A minibinder against 2-amino-4-hydroxy-6-hydroxymethyldihydropteridine pyrophosphokinase

The starting design was a helical minibinder of 69 residues that laid its first helix against bacterial 2-amino-4-hydroxy-6-hydroxymethyldihydropteridine pyrophosphokinase. All structures and effects described here were computed, and none was confirmed by experiment.

Target sequence: MVKVIIGLGSNLGNRRQNIQQGLKHLTEAGVKIIKISSYLKNPAAEGTAGGKFLNAAVLAETDLEPEPLLTLLHDIEKDSGRPQPHQPKEARILDLDIIYYADRIIDKPDLQIPHPRRLQRRFVMKPAAEAAPDFCDPVLKKPLKDVVRPFQGR

Starting design: SLREDLEEALEDYIGAVESAVDQFQIQSAGASREERRRYRRDLVEMLRGALRKYVKTLEEIIEEWEASQ

A model of the two together, with the target as the first chain:
Amino acid sequence: MVKVIIGLGSNLGNRRQNIQQGLKHLTEAGVKIIKISSYLKNPAAEGTAGGKFLNAAVLAETDLEPEPLLTLLHDIEKDSGRPQPHQPKEARILDLDIIYYADRIIDKPDLQIPHPRRLQRRFVMKPAAEAAPDFCDPVLKKPLKDVVRPFQGR
Amino acid sequence: SLREDLEEALEDYIGAVESAVDQFQIQSAGASREERRRYRRDLVEMLRGALRKYVKTLEEIIEEWEASQ
């Protein structure tokens, strides 16, 4: 098993329940959850359907390779993210992203690890560092607690 | 404003409590009795940590507000 950090977000419906169900689906697929960050409220980005996001990150272990893991995340999103009749067609109940996969660096058109925009997203890195403060970013060669120091504040 | 800062601190505290409870419930599903005791202990530690951080944040918010008067 290797350590991974997965980001979770929801901005529609019962956001905590959506995150909780995503975590349960991960566990059912054999992803072993080690630590869940505090849930963080975050304003929706411009152009994003729905209201405020609820974000979290999870430190977990898995035997899945990066591509099968990505496929699993997409399957979980599809099972939870079906639009209701009065919602925008592209709205998602649950977003799941691979933030880190062990010390791997992967740069393919359909798979980029670590997440390419992680450093511009407080709602990604603050939860990730809370769940796994000592995890080493393989690009920056620093523990996450040091990566997020610029995001420190309320 | 003072009220907005206090409300945000409360929301953060609630988020910490909710995630701690969800973690306990998820890890405890199908766990042995011994594992469940460990997860219970972990939950208590997380809740204590969340409370300590919340109180510290409240103190900081009030200090900053007073300094700005």

Along that helix, Gly15, Ser19, Gln23 and Gln27 hydrogen-bonded to the target's backbone between Ile33 and Tyr39. Binder Glu18 and Asp22 engaged target Arg16 and Tyr39, and Ile26 rested on target Leu23. From the second helix, Glu64 paired with target Arg154. Each variant was made by mutating the incumbent, the best binder design up to that point.

1. Glu11Asp+Leu51Lys changed a glutamate that grazed target Lys41 and a leucine outside the interface. Through these mutations predicted affinity rose, and the variant became the incumbent. Asp11 lay against Lys41 in a salt bridge, while Lys51 found no lasting partner. The shorter acid probably placed its charge better, although neither mutation was tested alone.

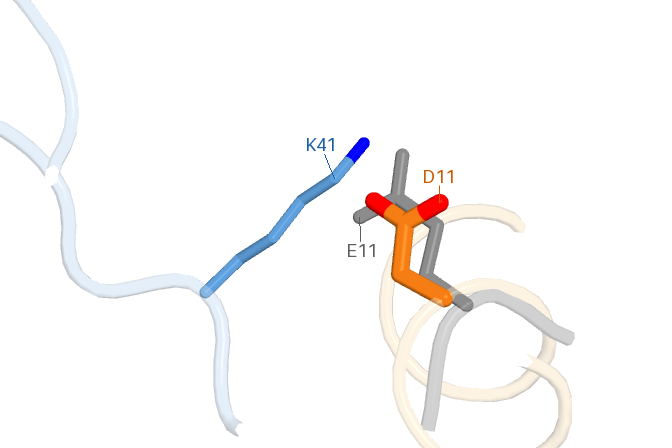
Glu11Asp beside target Lys41, with the old side chain gray, the new one orange and the target blue. In every panel, a dashed line is a polar contact in that particular model; the text follows the consensus of the predictions, so the two can differ.

2. Glu18Phe replaced an acid that lay against target Arg16 and Tyr39 and, in the incumbent, formed a salt bridge with the arginine. When it was applied, modelled binding weakened, and it was dropped. The ring touched both residues but could not pair with a charge, which likely explained the loss.

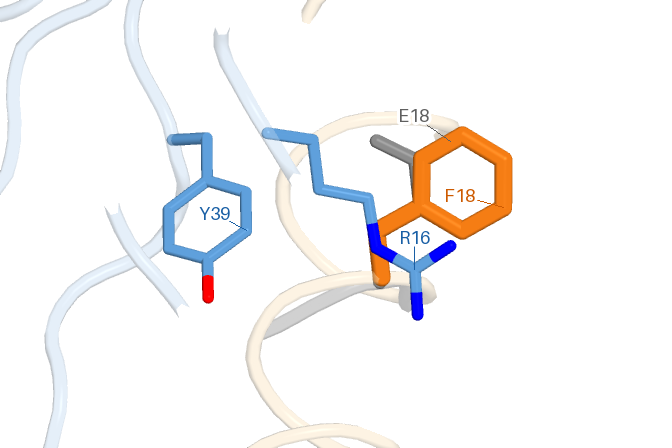
Glu18Phe with target Arg16 and Tyr39.

3. Glu18Tyr+Ser19Glu altered the same acid and a serine that hydrogen-bonded to the backbone of target Ser37 while touching Ser38 and Tyr39. The pair rendered the binder far less potent in prediction and was discarded. No reliable binding arrangement emerged. A lost salt bridge or crowding at position 19 could have been responsible.

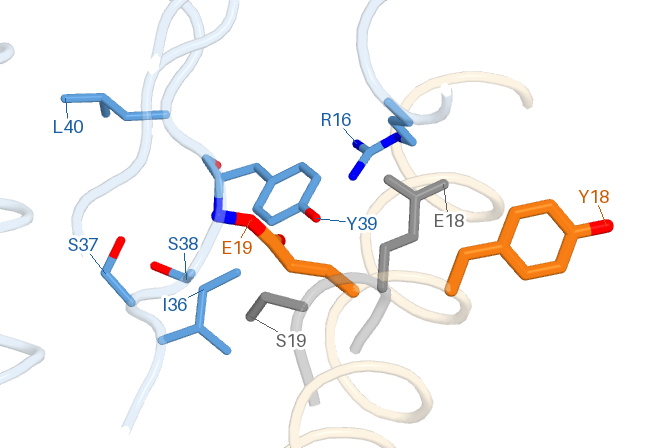
Glu18Tyr+Ser19Glu with target Arg16 and Ile36 through Leu40.

4. Val21Glu replaced a valine that only brushed target Arg16. Its predicted effect was to strengthen the interaction, and it was carried forward. Glu21 formed a salt bridge with Arg16, and binder Glu18 gained a backbone hydrogen bond to that residue. The arginine apparently had room for another acidic partner.

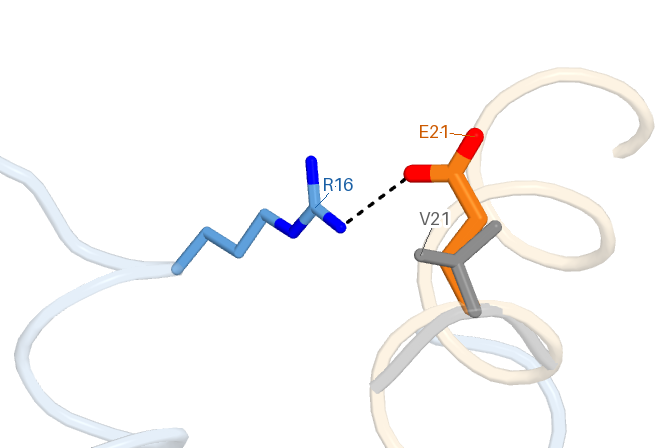
Val21Glu with target Arg16.

5. Asp22Asn+Glu64Ala neutralized two acids. Asp22 had paired with target Arg16 and hydrogen-bonded to target Gln20 and Tyr39, while Glu64 had paired with target Arg154. Through these mutations computed affinity fell sharply, and the incumbent stood. The binder could not be placed with confidence. Lost charge pairing was a plausible cause, at either position or both.

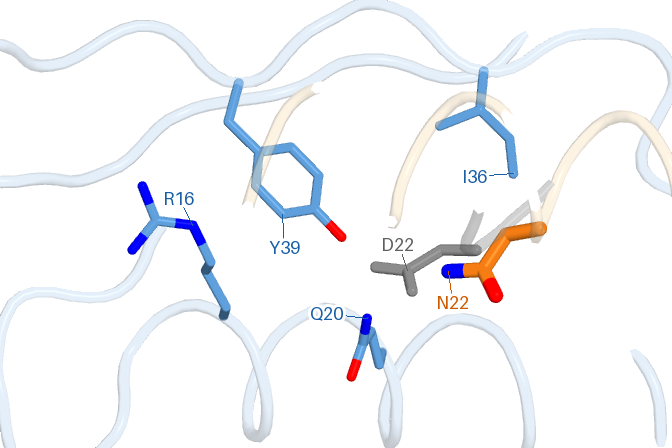
Asp22Asn with target Arg16, Gln20, Ile36 and Tyr39.

6. Glu8Gly removed a side chain with no persistent target contact. When it was applied, predicted binding remained about the same, and Glu8 was retained. Glycine likewise found no partner, so there was probably little to lose.

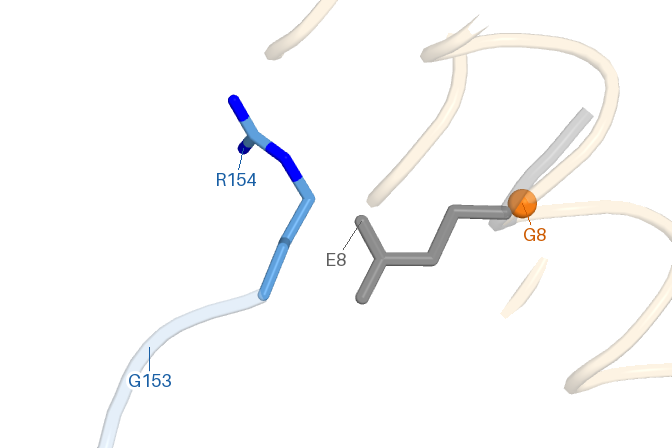
Glu8Gly with target Gly153 and Arg154.

7. Leu10Arg+Gln27Phe changed a leucine outside the interface and a glutamine hydrogen-bonded to the backbone of target Ile33 and Ile34. The pair made the binder more potent in prediction and gave a new incumbent. Phe27 settled on Ile33, while Arg10 made no lasting contact. Binder Glu8 gained a salt bridge to target Arg122 and Gln25 a hydrogen bond to target Gln20, although Gln23 left target Lys35. Hydrophobic contact by the ring may have helped, but its share was not isolated.

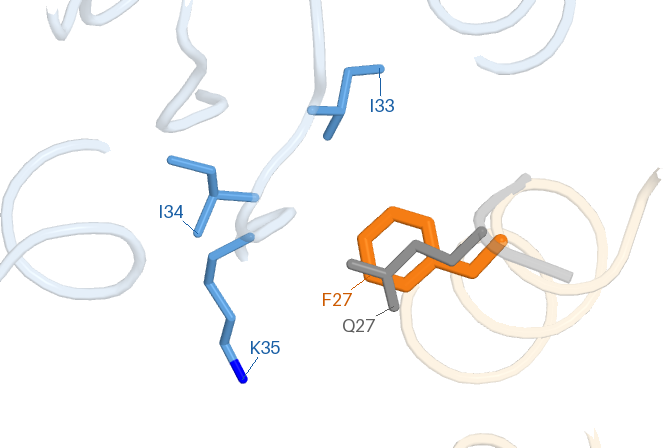
Gln27Phe with target Ile33, Ile34 and Lys35.

8. Asp22Ser replaced the acid linking target Arg16, Gln20 and Tyr39. The chief consequence was a much weaker modelled interaction, and the incumbent remained. Serine still touched Gln20 and bonded to Tyr39, but lost the salt bridge and the Gln20 hydrogen bond. Backbone bonds from binder Glu18 to target Arg16 and from Gln23 to target Ile36 also vanished, suggesting that the carboxylate organized a wider network.

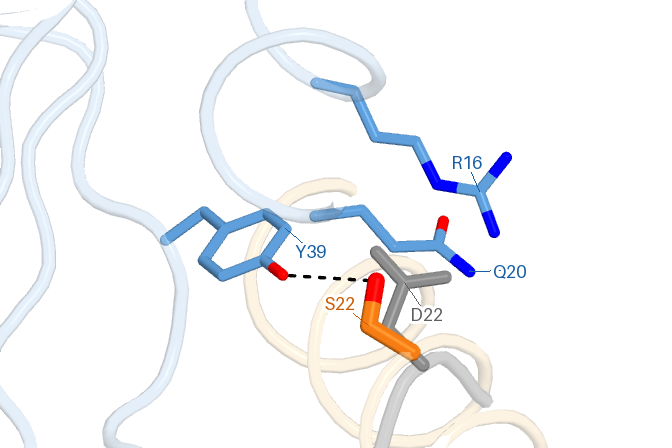
Asp22Ser with target Arg16, Gln20 and Tyr39.

9. Gly15Asn added a side chain where the binder's backbone bonded to that of target Tyr39. Through this mutation predicted affinity fell steeply, and glycine was kept. Asn15 touched Tyr39 and bonded to its backbone, but binder Ser19 lost its bond to target Ser37. The added bulk probably disturbed the close approach of the chains.

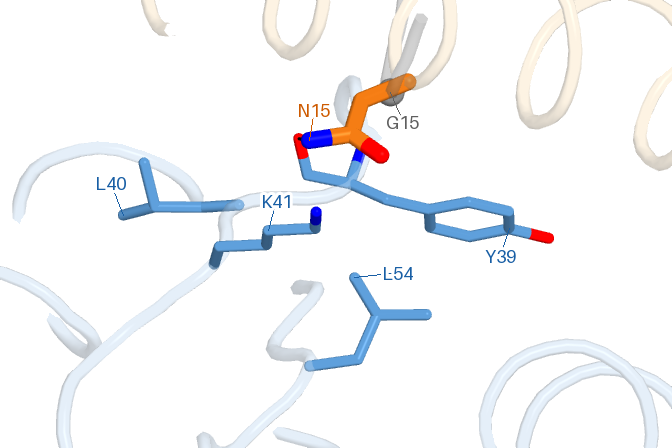
Gly15Asn with target Tyr39, Leu40, Lys41 and Leu54.

10. Ser19Met+Ile61Asp replaced the serine bonded to target Ser37 and an isoleucine resting on target Arg154. When both were applied, computed binding weakened greatly, and neither was kept. Met19 reached target Leu23, Ile36, Ser38 and Tyr39, and Asp61 paired with Arg154, but the Ser37 bond and binder Gln23's bond to Ile36 were gone. The new contacts seemingly could not make up for those backbone bonds, though either mutation could have contributed.

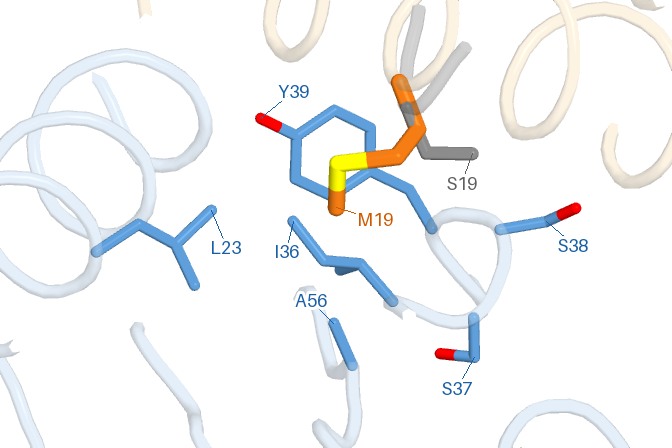
Ser19Met with target Leu23, Ile36 through Tyr39, and Ala56.

11. Glu18Gln+Asp22Glu changed two acids that engaged target Arg16 and Tyr39. The pair left the binder far less potent than the incumbent in prediction and was set aside. Gln18 touched both residues but lost its salt bridge and backbone bond to Arg16. Glu22 held target Arg16 and Gln20 but not Tyr39. Either loss might have loosened this polar cluster.

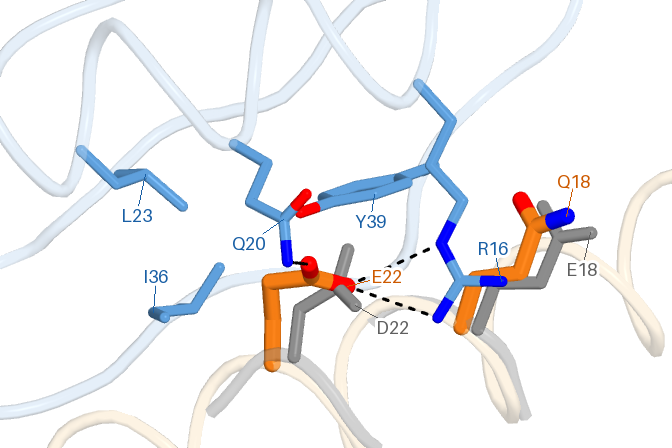
Glu18Gln+Asp22Glu with target Arg16, Gln20, Leu23, Ile36 and Tyr39.

12. Ala16Tyr enlarged a residue in light contact with target Ser38 and Tyr39. Its predicted effect was to weaken the interaction, and alanine stayed. Tyr16 lay against Ser38, while binder Asp5 and Glu64 lost salt bridges to target Arg154 and Gln25 lost its bond to target Gln20. The ring may have shifted the binder's seating.

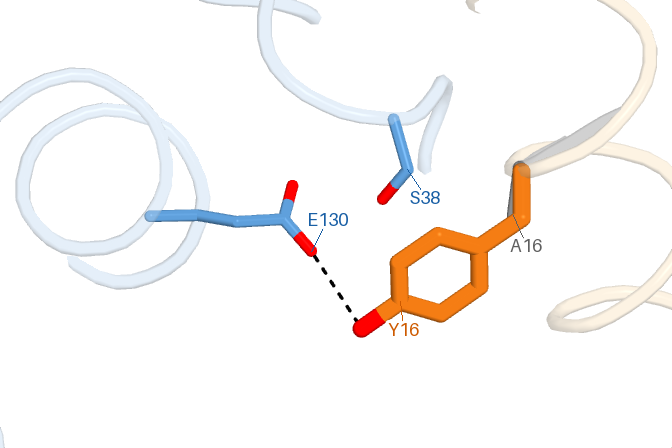
Ala16Tyr with target Ser38 and Glu130.

13. Ser19Val+Glu64Lys replaced the serine bonded to target Ser37 and reversed the charge facing target Arg154. Through these mutations modelled affinity fell, and the incumbent stood. Val19 touched target Ile36 through Tyr39 without the hydrogen bond, Lys64 had no stable partner, and binder Gln23 lost its bond to Ile36. The missing hydroxyl and charge repulsion were both possible causes.

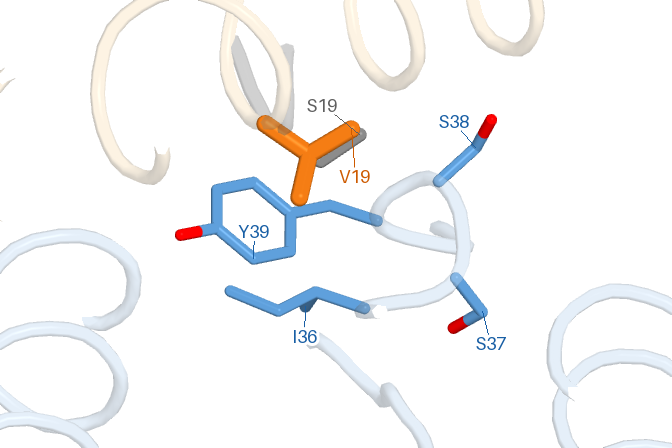
Ser19Val with target Ile36 through Tyr39.

14. Asp5Glu+Gln25Ala altered an acid paired with target Arg154 and a glutamine bonded to target Gln20. When they were applied, predicted binding was essentially unchanged, and neither was adopted. Glu5 kept the salt bridge, whereas Ala25 lost contact. The Gln25 bond was probably worth little.

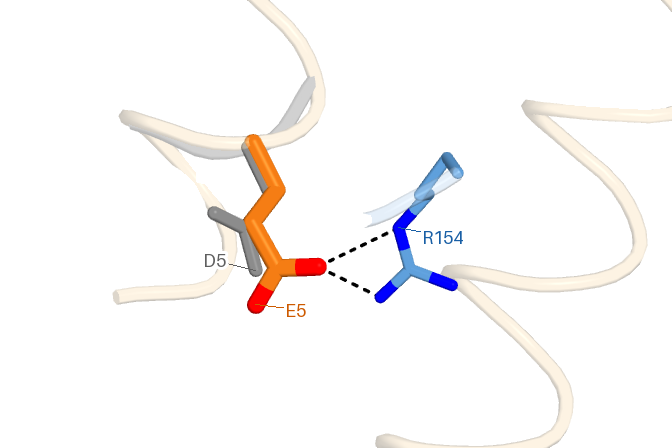
Asp5Glu with target Arg154.

15. Glu21Pro+Ile26Phe replaced an acid paired with target Arg16 and an isoleucine lying on target Leu23. The pair was predicted to make the binder much less potent and was discarded. Phe26 additionally reached target Ile33 and Ile36, but Pro21 only skimmed Arg16. Other contacts rearranged, with gains at target Arg122 and losses at target Lys41 and Arg154. Proline, which lacks the amide hydrogen a helix needs, may have distorted the binder, although the ring could also have contributed.

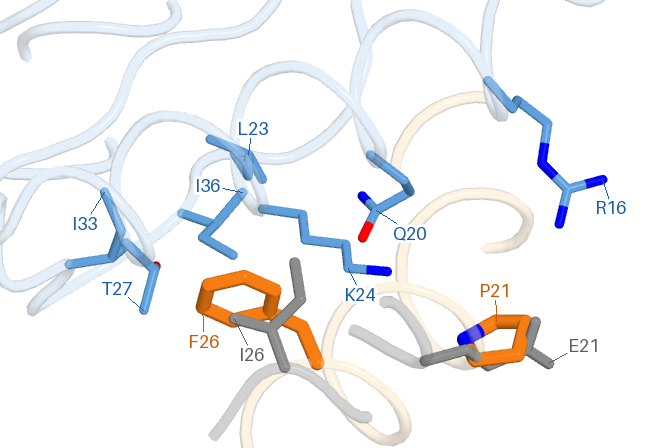
Glu21Pro+Ile26Phe with target residues including Arg16, Leu23, Ile33 and Ile36.

16. Glu64Ala, now alone, removed an acid paired with target Arg154. Its effect on the modelled interaction was negligible, and the incumbent remained. The salt bridge disappeared, as did binder Gln25's bond to target Gln20. Both appeared dispensable, which pointed to Asp22Asn as the main liability in variant 5.

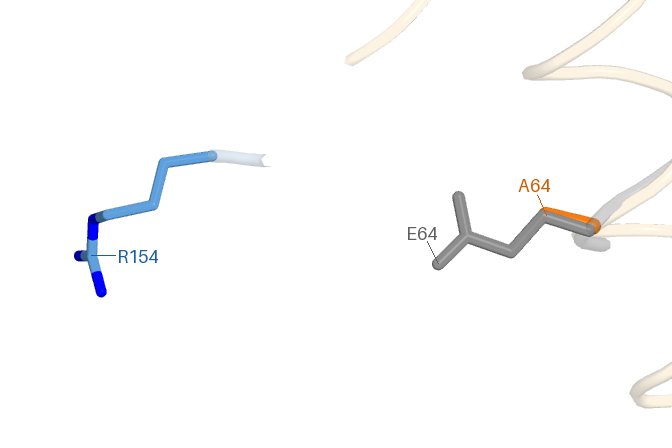
Glu64Ala with target Arg154.

17. Asp22Glu, also alone, lengthened the acid linking target Arg16, Gln20 and Tyr39. Through this mutation predicted affinity fell sharply, and aspartate was kept. No dependable arrangement was found from which to read contacts. Because charge was conserved, the site probably demanded aspartate's length as well.

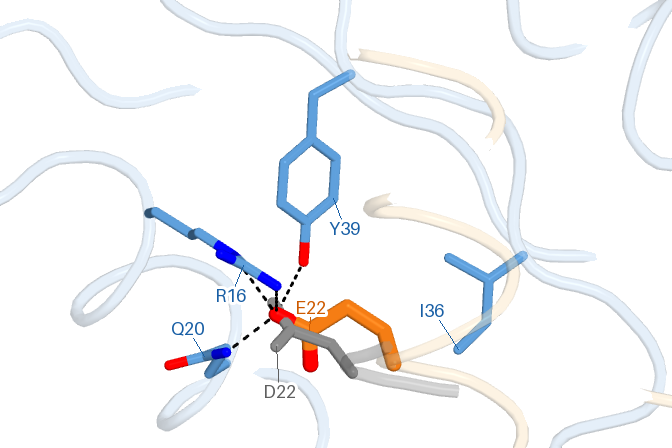
Asp22Glu with target Arg16, Gln20, Ile36 and Tyr39.

The best design was variant 7, carrying Leu10Arg+Glu11Asp+Val21Glu+Gln27Phe+Leu51Lys. Its interface was confidently modelled, and its predicted binding was far better than that of the starting design.

Final design: SLREDLEEARDDYIGAVESAEDQFQIFSAGASREERRRYRRDLVEMLRGAKRKYVKTLEEIIEEWEASQ

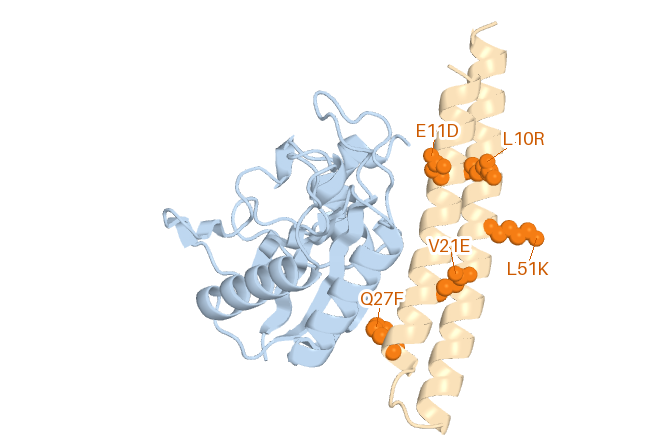
The final complex, with the target pale blue, the binder pale orange and the side chains that differ from the start as orange spheres.

The predictions favored a helix that surrounded target Arg16 with acids: aspartate specifically at binder position 22, and glutamates at 18 and 21. They also favored small residues along target Ser37 to Tyr39, namely binder Gly15, Ala16 and Ser19, with Gln23 bonding to the backbone of target Ile36. Binder Asp11 against target Lys41 and Phe27 against target Ile33 each belonged to an improved pair, and Ile26 supplied hydrophobic contact with target Leu23. Binder Gln25 and Glu64 appeared to matter little. The predictions disfavored neutralizing or lengthening Asp22, exchanging Glu18 for a ring and adding bulk at positions 15 or 16. On the evidence of paired mutations only, they also disfavored larger residues at 19 and proline at 21.